# Minibinder mutations against adenosine 5'-phosphosulfate reductase

A loop arginine stood out in the binding site on adenosine 5'-phosphosulfate reductase from Planctomycetota, offering both a packing surface and a backbone hydrogen bond to a 78-residue minibinder. The target sequence may represent a single domain of the enzyme.

Target sequence: MARLTLADLADLNAQFEHSDPRDLIRWAKDLFGDRLAALSSMQKTGCAVCHMLSTLDLDIPVLFVDTGVLFPETYAHRDLIAEEYGLTIRTLTPELTMEEQTNQLGVLYLTPEGQAECCRMRKSDPLLAVADQYDAMISSLRRSDGGPRGRTPVLSPDPETNTLRINPLVTMADEELAAYLKDNAIPTNPLHEQGYATIGCNRCTTPVLPGEPKRAGRWRHLGPWSQYCGINPTDMMPPEQLSVDLPEDLIDRVLGRATDFVI

Starting design: QKFDLSALQTQIDRSKERIAAMEKILADFIAKVAADADSSSDETKKKNATLIKQFKQPIAIYKEGLEIIKQQYPDSAQ

Here is the predicted structure of the unmutated complex.
């Protein structure tokens, strides 16, 4: 095992800054093989990645974190995308049901500090429980999401999961995403047409009213720091702290150090 | 576990405040929809009715959460 830092990836990130997302996904599959998965919450960007996976036919599983309190429409949409695109969905669940969590710890989602613990137990921990099976994970994160995401690189080490995060859509503008969804007739969660600009748990998501920003419906009274659940490394950590521990030969292949071959 | 009465009372107070804030947001929106009704298109009226309906759901969920807390410590539910 050796350490791969964000600084080590600087040249590769500069090279990949404008790469086609499908080329990045294929590059990742070639390097990481069966130790690669994609993450999706089945929102618009995640469904765009799912469509790309289906066109590449690379047998990359999709990890879906089921908090146990998502909307019924979200569960139905997961199943529609899996069937429509022929994808393997690995649904990850918390150790406790929401009822069990509430009985043991109280109604956590009603306060800011409780909300962080709720998200850790219901989103982060299920992902961490399988993270050692993977060296890399594909996300659908975009810089246009705003806030800390505005500085997200294409390749970002994630010390929490000890995986390399790959963000193939990171430079995709809102109009590019809309065009991709339309041009490929990608189904979207019907809640988006009922006022939900973003969609999370039914405990933490409301519609957005006219004149409000897109994320006003997420954690309405917890402020900007509660607008992200912490599953993305750039949401929670300064870039200089981002590192991953991988086999040295894998790091050399990622960085192109150990070979005369052109990647 | 259930024994920290101070923490439980804090949860009750915070839950009441959050519910009241959500109810005020919805009430203000309902009042605005009513004030704009004569100048609103049929599509806007339908969209606003859907928003009002959908916004009631998280309020109901938070009220359910508050009742769960009260059932754990009934004397502190005041």
């Amino acid at each position: 095992m050796a350490r791969l830092t964000l600084a080590d990836l600087a040249d590769l990130n500069a090279q990949f800054e404008h790469s086609d997302p499908r080329d990045l996904i294929r590059w990742a599959k070639d390097l990481f093989g069966d130790r690669l998965a994609a993450l999706s919450s089945m929102q618009k960007t995640g469904c765009a990645v799912c469509h790309m996976l289906s066109t590449l036919d690379l047998d990359i599983p999709v990890l879906f974190v089921d908090t146990g309190v998502l909307f019924p429409e979200t569960y139905a949409h997961r199943d529609l995308i899996a069937e429509e695109y022929g994808l393997t969905i690995r649904t990850l669940t918390p150790e406790l049901t929401m009822e069990e969590q509430t009985n043991q710890l109280g109604v956590l989602y009603l306060t800011p500090e409780g909300q962080a613990e709720c998200c850790r137990m219901r989103k982060s921990d299920p992902l961490l429980a399988v993270a050692d099976q993977y060296d890399a994970m594909i996300s659908s994160l975009r810089r246009s999401d705003g806030g800390p995401r505005g500085r997200t690189p294409v390749l970002s080490p994630d010390p929490e999961t000890n995986t390399l995060r790959i963000n193939p859509l990171v430079t995709m503008a809102d109009e590019e995403l809309a065009a991709y969804l339309k041009d490929n007739a990608i189904p979207t969660n019907p809640l988006h047409e009922q006022g939900y600009a973003t969609i999370g748990c039914n405990r933490c998501t409301t519609p957005v009213l006219p004149g409000e920003p897109k994320r006003a419906g997420r954690w309405r009274h917890l402020g900007p720091w509660s607008q992200y659940c912490g599953i993305n490394p750039t949401d929670m950590m300064p870039p200089e702290q981002l590192s991953v521990d991988l086999p040295e030969d894998l790091i050399d292949r990622v960085l192109g150090r150990a070979t005369d071959f052109v990647i | 576990q259930k024994f920290d009465l101070s923490a439980l009372q804090t949860q009750i107070d915070r839950s009441k405040e959050r519910i009241a804030a959500m109810e005020k947001i919805l009430a203000d929106f309902i009042a605005k929809v009513a004030a704009d009704a004569d100048s609103s298109s049929d599509e806007t009226k339908k969209k606003n009715a859907t928003l009002i309906k959908q916004f009631k759901q998280p309020i109901a969920i938070y009220k359910e959460g508050l009742e769960i807390i009260k059932q754990q410590y009934p004397d502190s539910a005041q």

All structures were predicted, and the binding outcomes were computed from their interfaces rather than measured.

In the starting design, binder helix 2 supplied most of the contacts, running from T50 against target Q194 to I68 and I69 against target V107. Along the way, binder Y62 hydrogen-bonded to the backbone of the loop arginine, target R203. Helix 1 added contacts through binder S15, R18, M22 and F29. Each variant was made from and compared with the reference, meaning the best design up to that point.

## 1. I61W

Predicted binding was essentially unchanged by I61W, and the starting design remained the reference. The isoleucine, on binder helix 2, lay against target N202 and R203, and tryptophan met the same residues. The position appeared to have room for a large ring, but the extra bulk found no new partner.

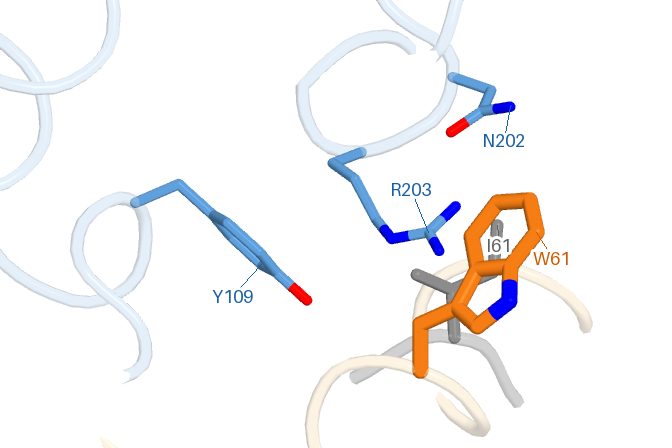
Binder mutation I61W, with the old side chain in gray, the new one in orange, and target Y109, N202 and R203 in blue. The close-ups each come from a single predicted structure, whose polar contacts are dashed; some don't hold up in repeat predictions, and the text doesn't count them.

## 2. I61D

The I61D variant underperformed the reference by a wide margin in silico and was dropped. Whereas isoleucine had rested on target N202 and R203, the aspartate variant could not be placed reliably on the target. A nearby arginine might seem to invite an acid, but the tolerance of both isoleucine and tryptophan suggests that this patch needed nonpolar cover.

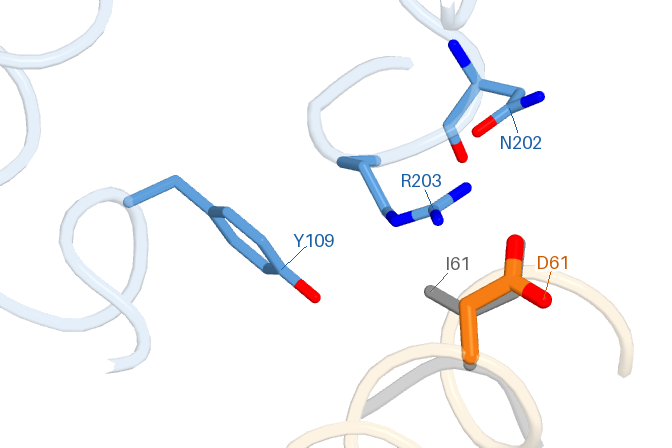
Binder mutation I61D, shown with target Y109, N202 and R203.

## 3. A21H

A21H was computed to be neutral and was not kept. Neither alanine nor histidine at this helix 1 position made a lasting contact with the target, so the larger side chain probably had little bearing on the interface.

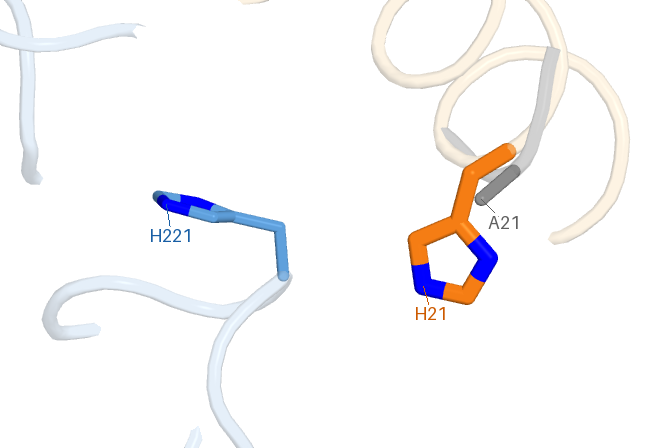
Binder mutation A21H, shown with target H221.

## 4. R14V

With R14V, predicted binding stayed about level, and the reference was retained. The arginine on binder helix 1 had only grazed target T111, P112 and E113, and valine just brushed T111. Elsewhere, binder Q72 gained a hydrogen bond to target N103, without a net benefit. Any attraction between the arginine and target E113 seemed dispensable.

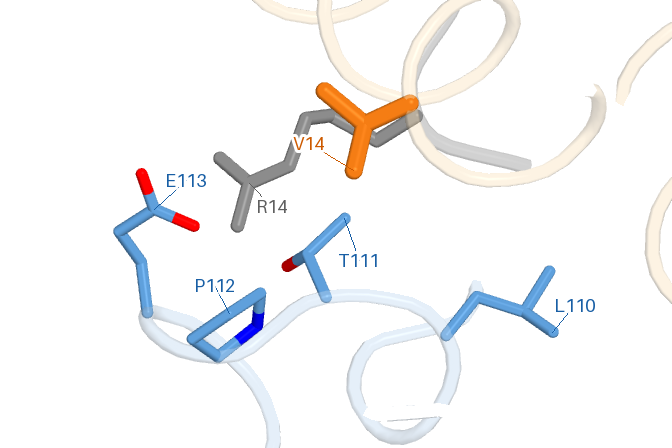
Binder mutation R14V, shown with target L110, T111, P112 and E113.

## 5. I69V

I69V was expected to leave affinity much as it was, so isoleucine stayed. Both side chains sat against target V107 from binder helix 2. Valine is one carbon smaller but still branched and nonpolar, which apparently sufficed for this hydrophobic contact.

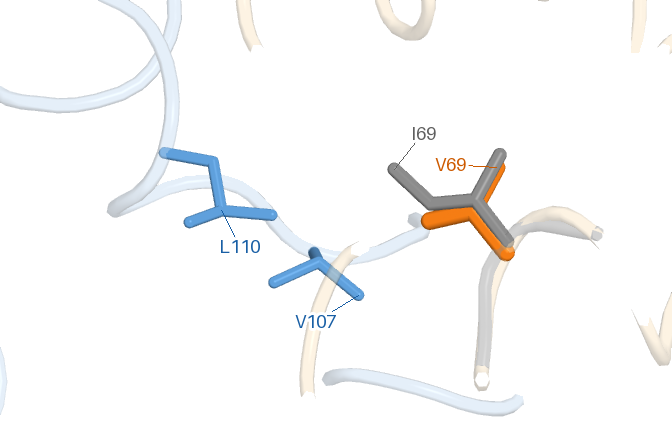
Binder mutation I69V, shown with target V107 and L110.

## 6. Q54L

Predicted binding was reduced by Q54L, and the mutation was discarded. The glutamine on binder helix 2 had hydrogen-bonded to target Q194 and Y196 while leaning against Y196 and P207. Leucine made packing contacts with target Q194 and P207, and binder L51 also reached P207, but both hydrogen bonds disappeared. Although similar in size to glutamine, leucine has no side-chain donor or acceptor, and nonpolar contact probably could not replace those bonds.

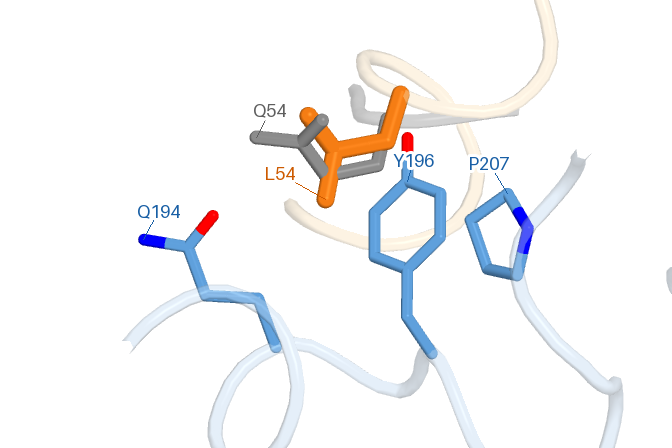
Binder mutation Q54L, shown with target Q194, Y196 and P207.

## 7. Q11Y

Q11Y was computed to be strongly unfavorable and was not carried forward. The glutamine on binder helix 1 had made only glancing contact with target V107, yet with tyrosine no dependable binding arrangement emerged. So slight a contact does not explain so large a loss. One possibility is that the rigid ring did not fit beside the target loop carrying V107.

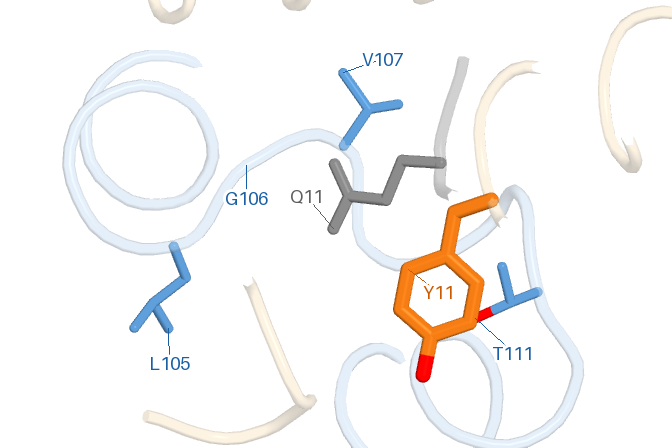
Binder mutation Q11Y, shown with target L105, G106, V107 and T111.

## 8. R14Q

The R14Q variant outperformed the starting design in silico and became the reference. Arginine had skimmed target T111, P112 and E113, whereas glutamine held no consistent contact, so the contacts leave the gain unexplained. Removal of the positive charge is not a sufficient reason, because valine had also removed it without benefit. Glutamine may have helped by being both uncharged and better suited than valine to an exposed helical position.

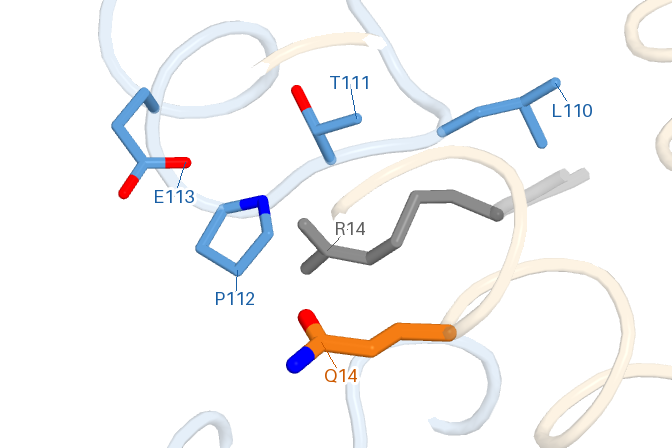
Binder mutation R14Q, shown with target L110, T111, P112 and E113.

## 9. I25V

Added to the R14Q reference, I25V left predicted binding about the same and was not adopted. The isoleucine on binder helix 1 lay at the fringe of target L209, E212 and R220, and valine remained in faint contact with the first two. Trimming such a peripheral side chain seemed to cost little.

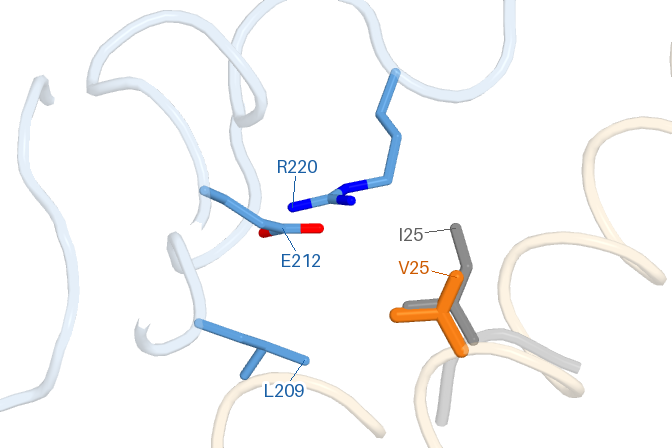
Binder mutation I25V, shown with target L209, E212 and R220.

## 10. P74V

P74V was expected to enhance affinity, and it joined R14Q in the new reference. Neither proline nor valine at this position, late in binder helix 2, engaged the target consistently. The differences appeared elsewhere: binder Q1 and F3 settled against target Q104, and F3 also met target L105. Meanwhile, binder M22 lost a contact with target R220, and binder Y62 lost one with target Y109.

The effect was presumably indirect. Proline restricts the backbone and lacks an amide hydrogen, so replacing it may have adjusted the end of the helix and let the binder's N-terminus approach the target.

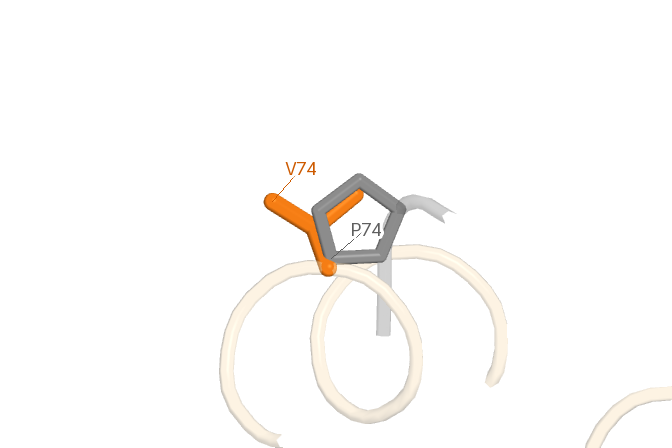
Binder mutation P74V, with the old binder laid onto the new pose and no target residue near enough to draw.

## 11. K46A

K46A performed on a par with the reference in silico, and lysine was retained. Neither residue at this helix 2 position had a stable partner on the target. Binder R18 stopped packing against target H221, apparently at little cost.

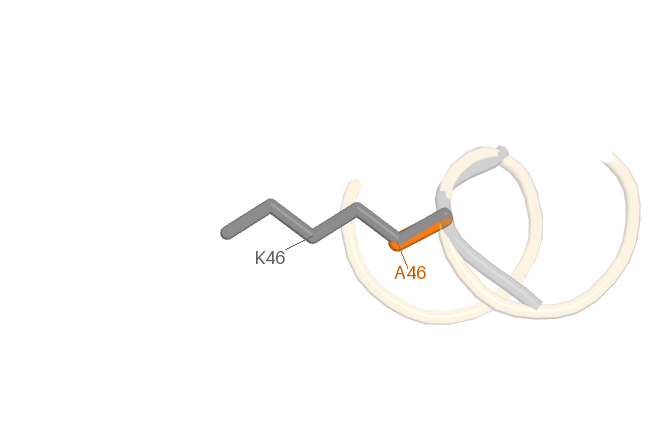
Binder mutation K46A, with no target residue near enough to draw.

## 12. M22D

M22D was expected to reduce affinity and was set aside. The methionine on binder helix 1 had rested against target H221, while aspartate lay against target R220 instead. Binder R18 lost both its hydrogen bond to the backbone of target L110 and its contact with target P112, and binder Q1 parted from target Q104. The short, charged side chain may have shifted how helix 1 sat, with proximity to an arginine failing to compensate.

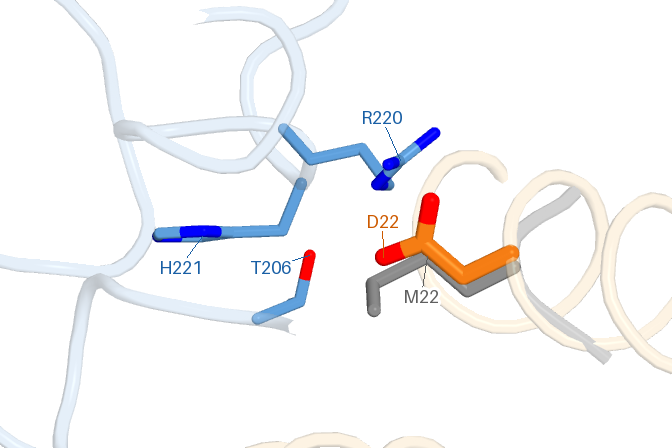
Binder mutation M22D, shown with target T206, R220 and H221.

## 13. P58D

Predicted binding was sharply reduced by P58D, so proline stayed in binder helix 2. Aspartate preserved the proline's contact with target T206 and added a hydrogen bond to target Y196. Binder L51 and Q54 gained contacts with target P207, and binder Q1 with target N103, while Q54 ceased to pack against target Q194.

These changes alone do not account for the large drop. A plausible cause is the cost of stripping water from a carboxylate in the middle of the interface, which a hydrogen bond may not repay.

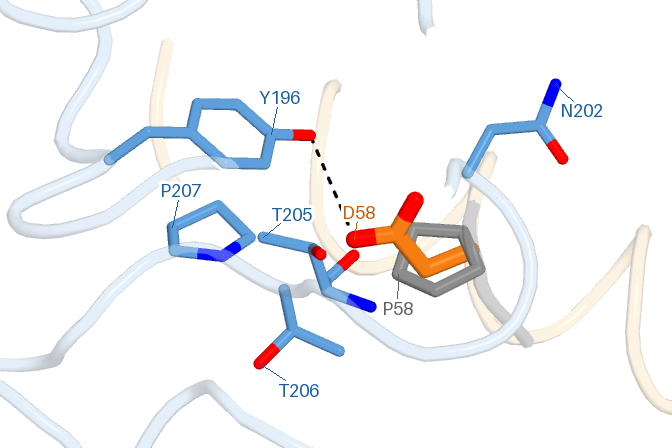
Binder mutation P58D, shown with target Y196, N202, T205, T206 and P207.

## 14. M22T

M22T was computed to be roughly neutral, leaving the reference in place. Methionine's packing against target H221 gave way to light contact between threonine and target R220 and H221. Binder Y62 also lost its packing and backbone hydrogen bond with target R203. Since a short, uncharged residue was tolerated, the penalty for M22D more likely arose from the aspartate and its charge than from the absence of methionine.

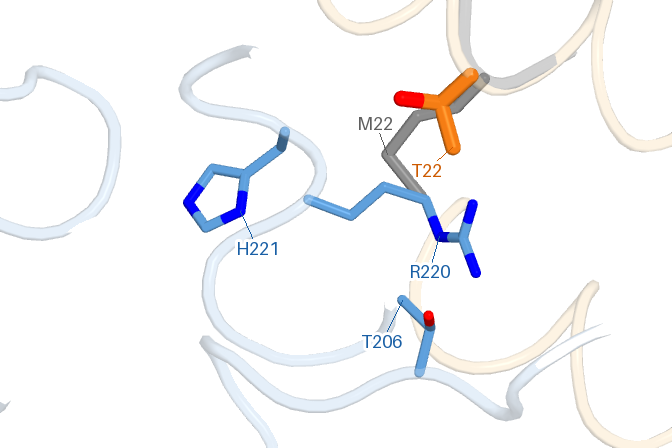
Binder mutation M22T, shown with target T206, R220 and H221.

## Final design

The best design carried R14Q and P74V. It far outperformed the starting design in silico, and its interface was predicted with confidence.

Final sequence: QKFDLSALQTQIDQSKERIAAMEKILADFIAKVAADADSSSDETKKKNATLIKQFKQPIAIYKEGLEIIKQQYVDSAQ

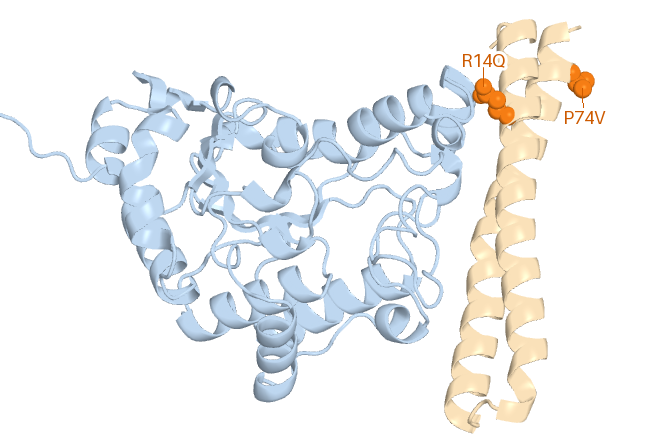
The final complex, with the target in pale blue, the binder in pale orange, and the side chains changed by R14Q and P74V as orange spheres.

## What the predictions favored

The predictions favored a mostly nonpolar face on binder helix 2. In the final model, binder L51 and F55 covered target P207, L209, P210 and R220 between them, binder P58 met target T206, and binder I68 and I69 met target V107. Valine also served at binder position 69, and either isoleucine or tryptophan suited position 61, against target N202 and R203. Binder position 54 favored glutamine, with its hydrogen bonds to target Q194 and Y196, over leucine. Binder Y62 combined aromatic packing with hydrogen bonds to target H221 and the R203 backbone, although the latter appeared dispensable.

On binder helix 1, Q11 and R18 supplied polar groups to the backbones of target V107 and L110, respectively, and binder F29 laid a ring against target L209 and P210. Binder position 22 accepted uncharged methionine or threonine. At the N-terminus, binder Q1 and F3 extended the interface to target Q104 through G106. Both predicted gains came from residues without lasting target contacts of their own, binder Q14 and V74, so positions outside the interface also deserved attention.

The predictions disfavored aspartate at binder positions 22, 58 and 61, even beside a target arginine, as well as a bulky tyrosine at position 11 and the loss of side-chain hydrogen bonding at position 54.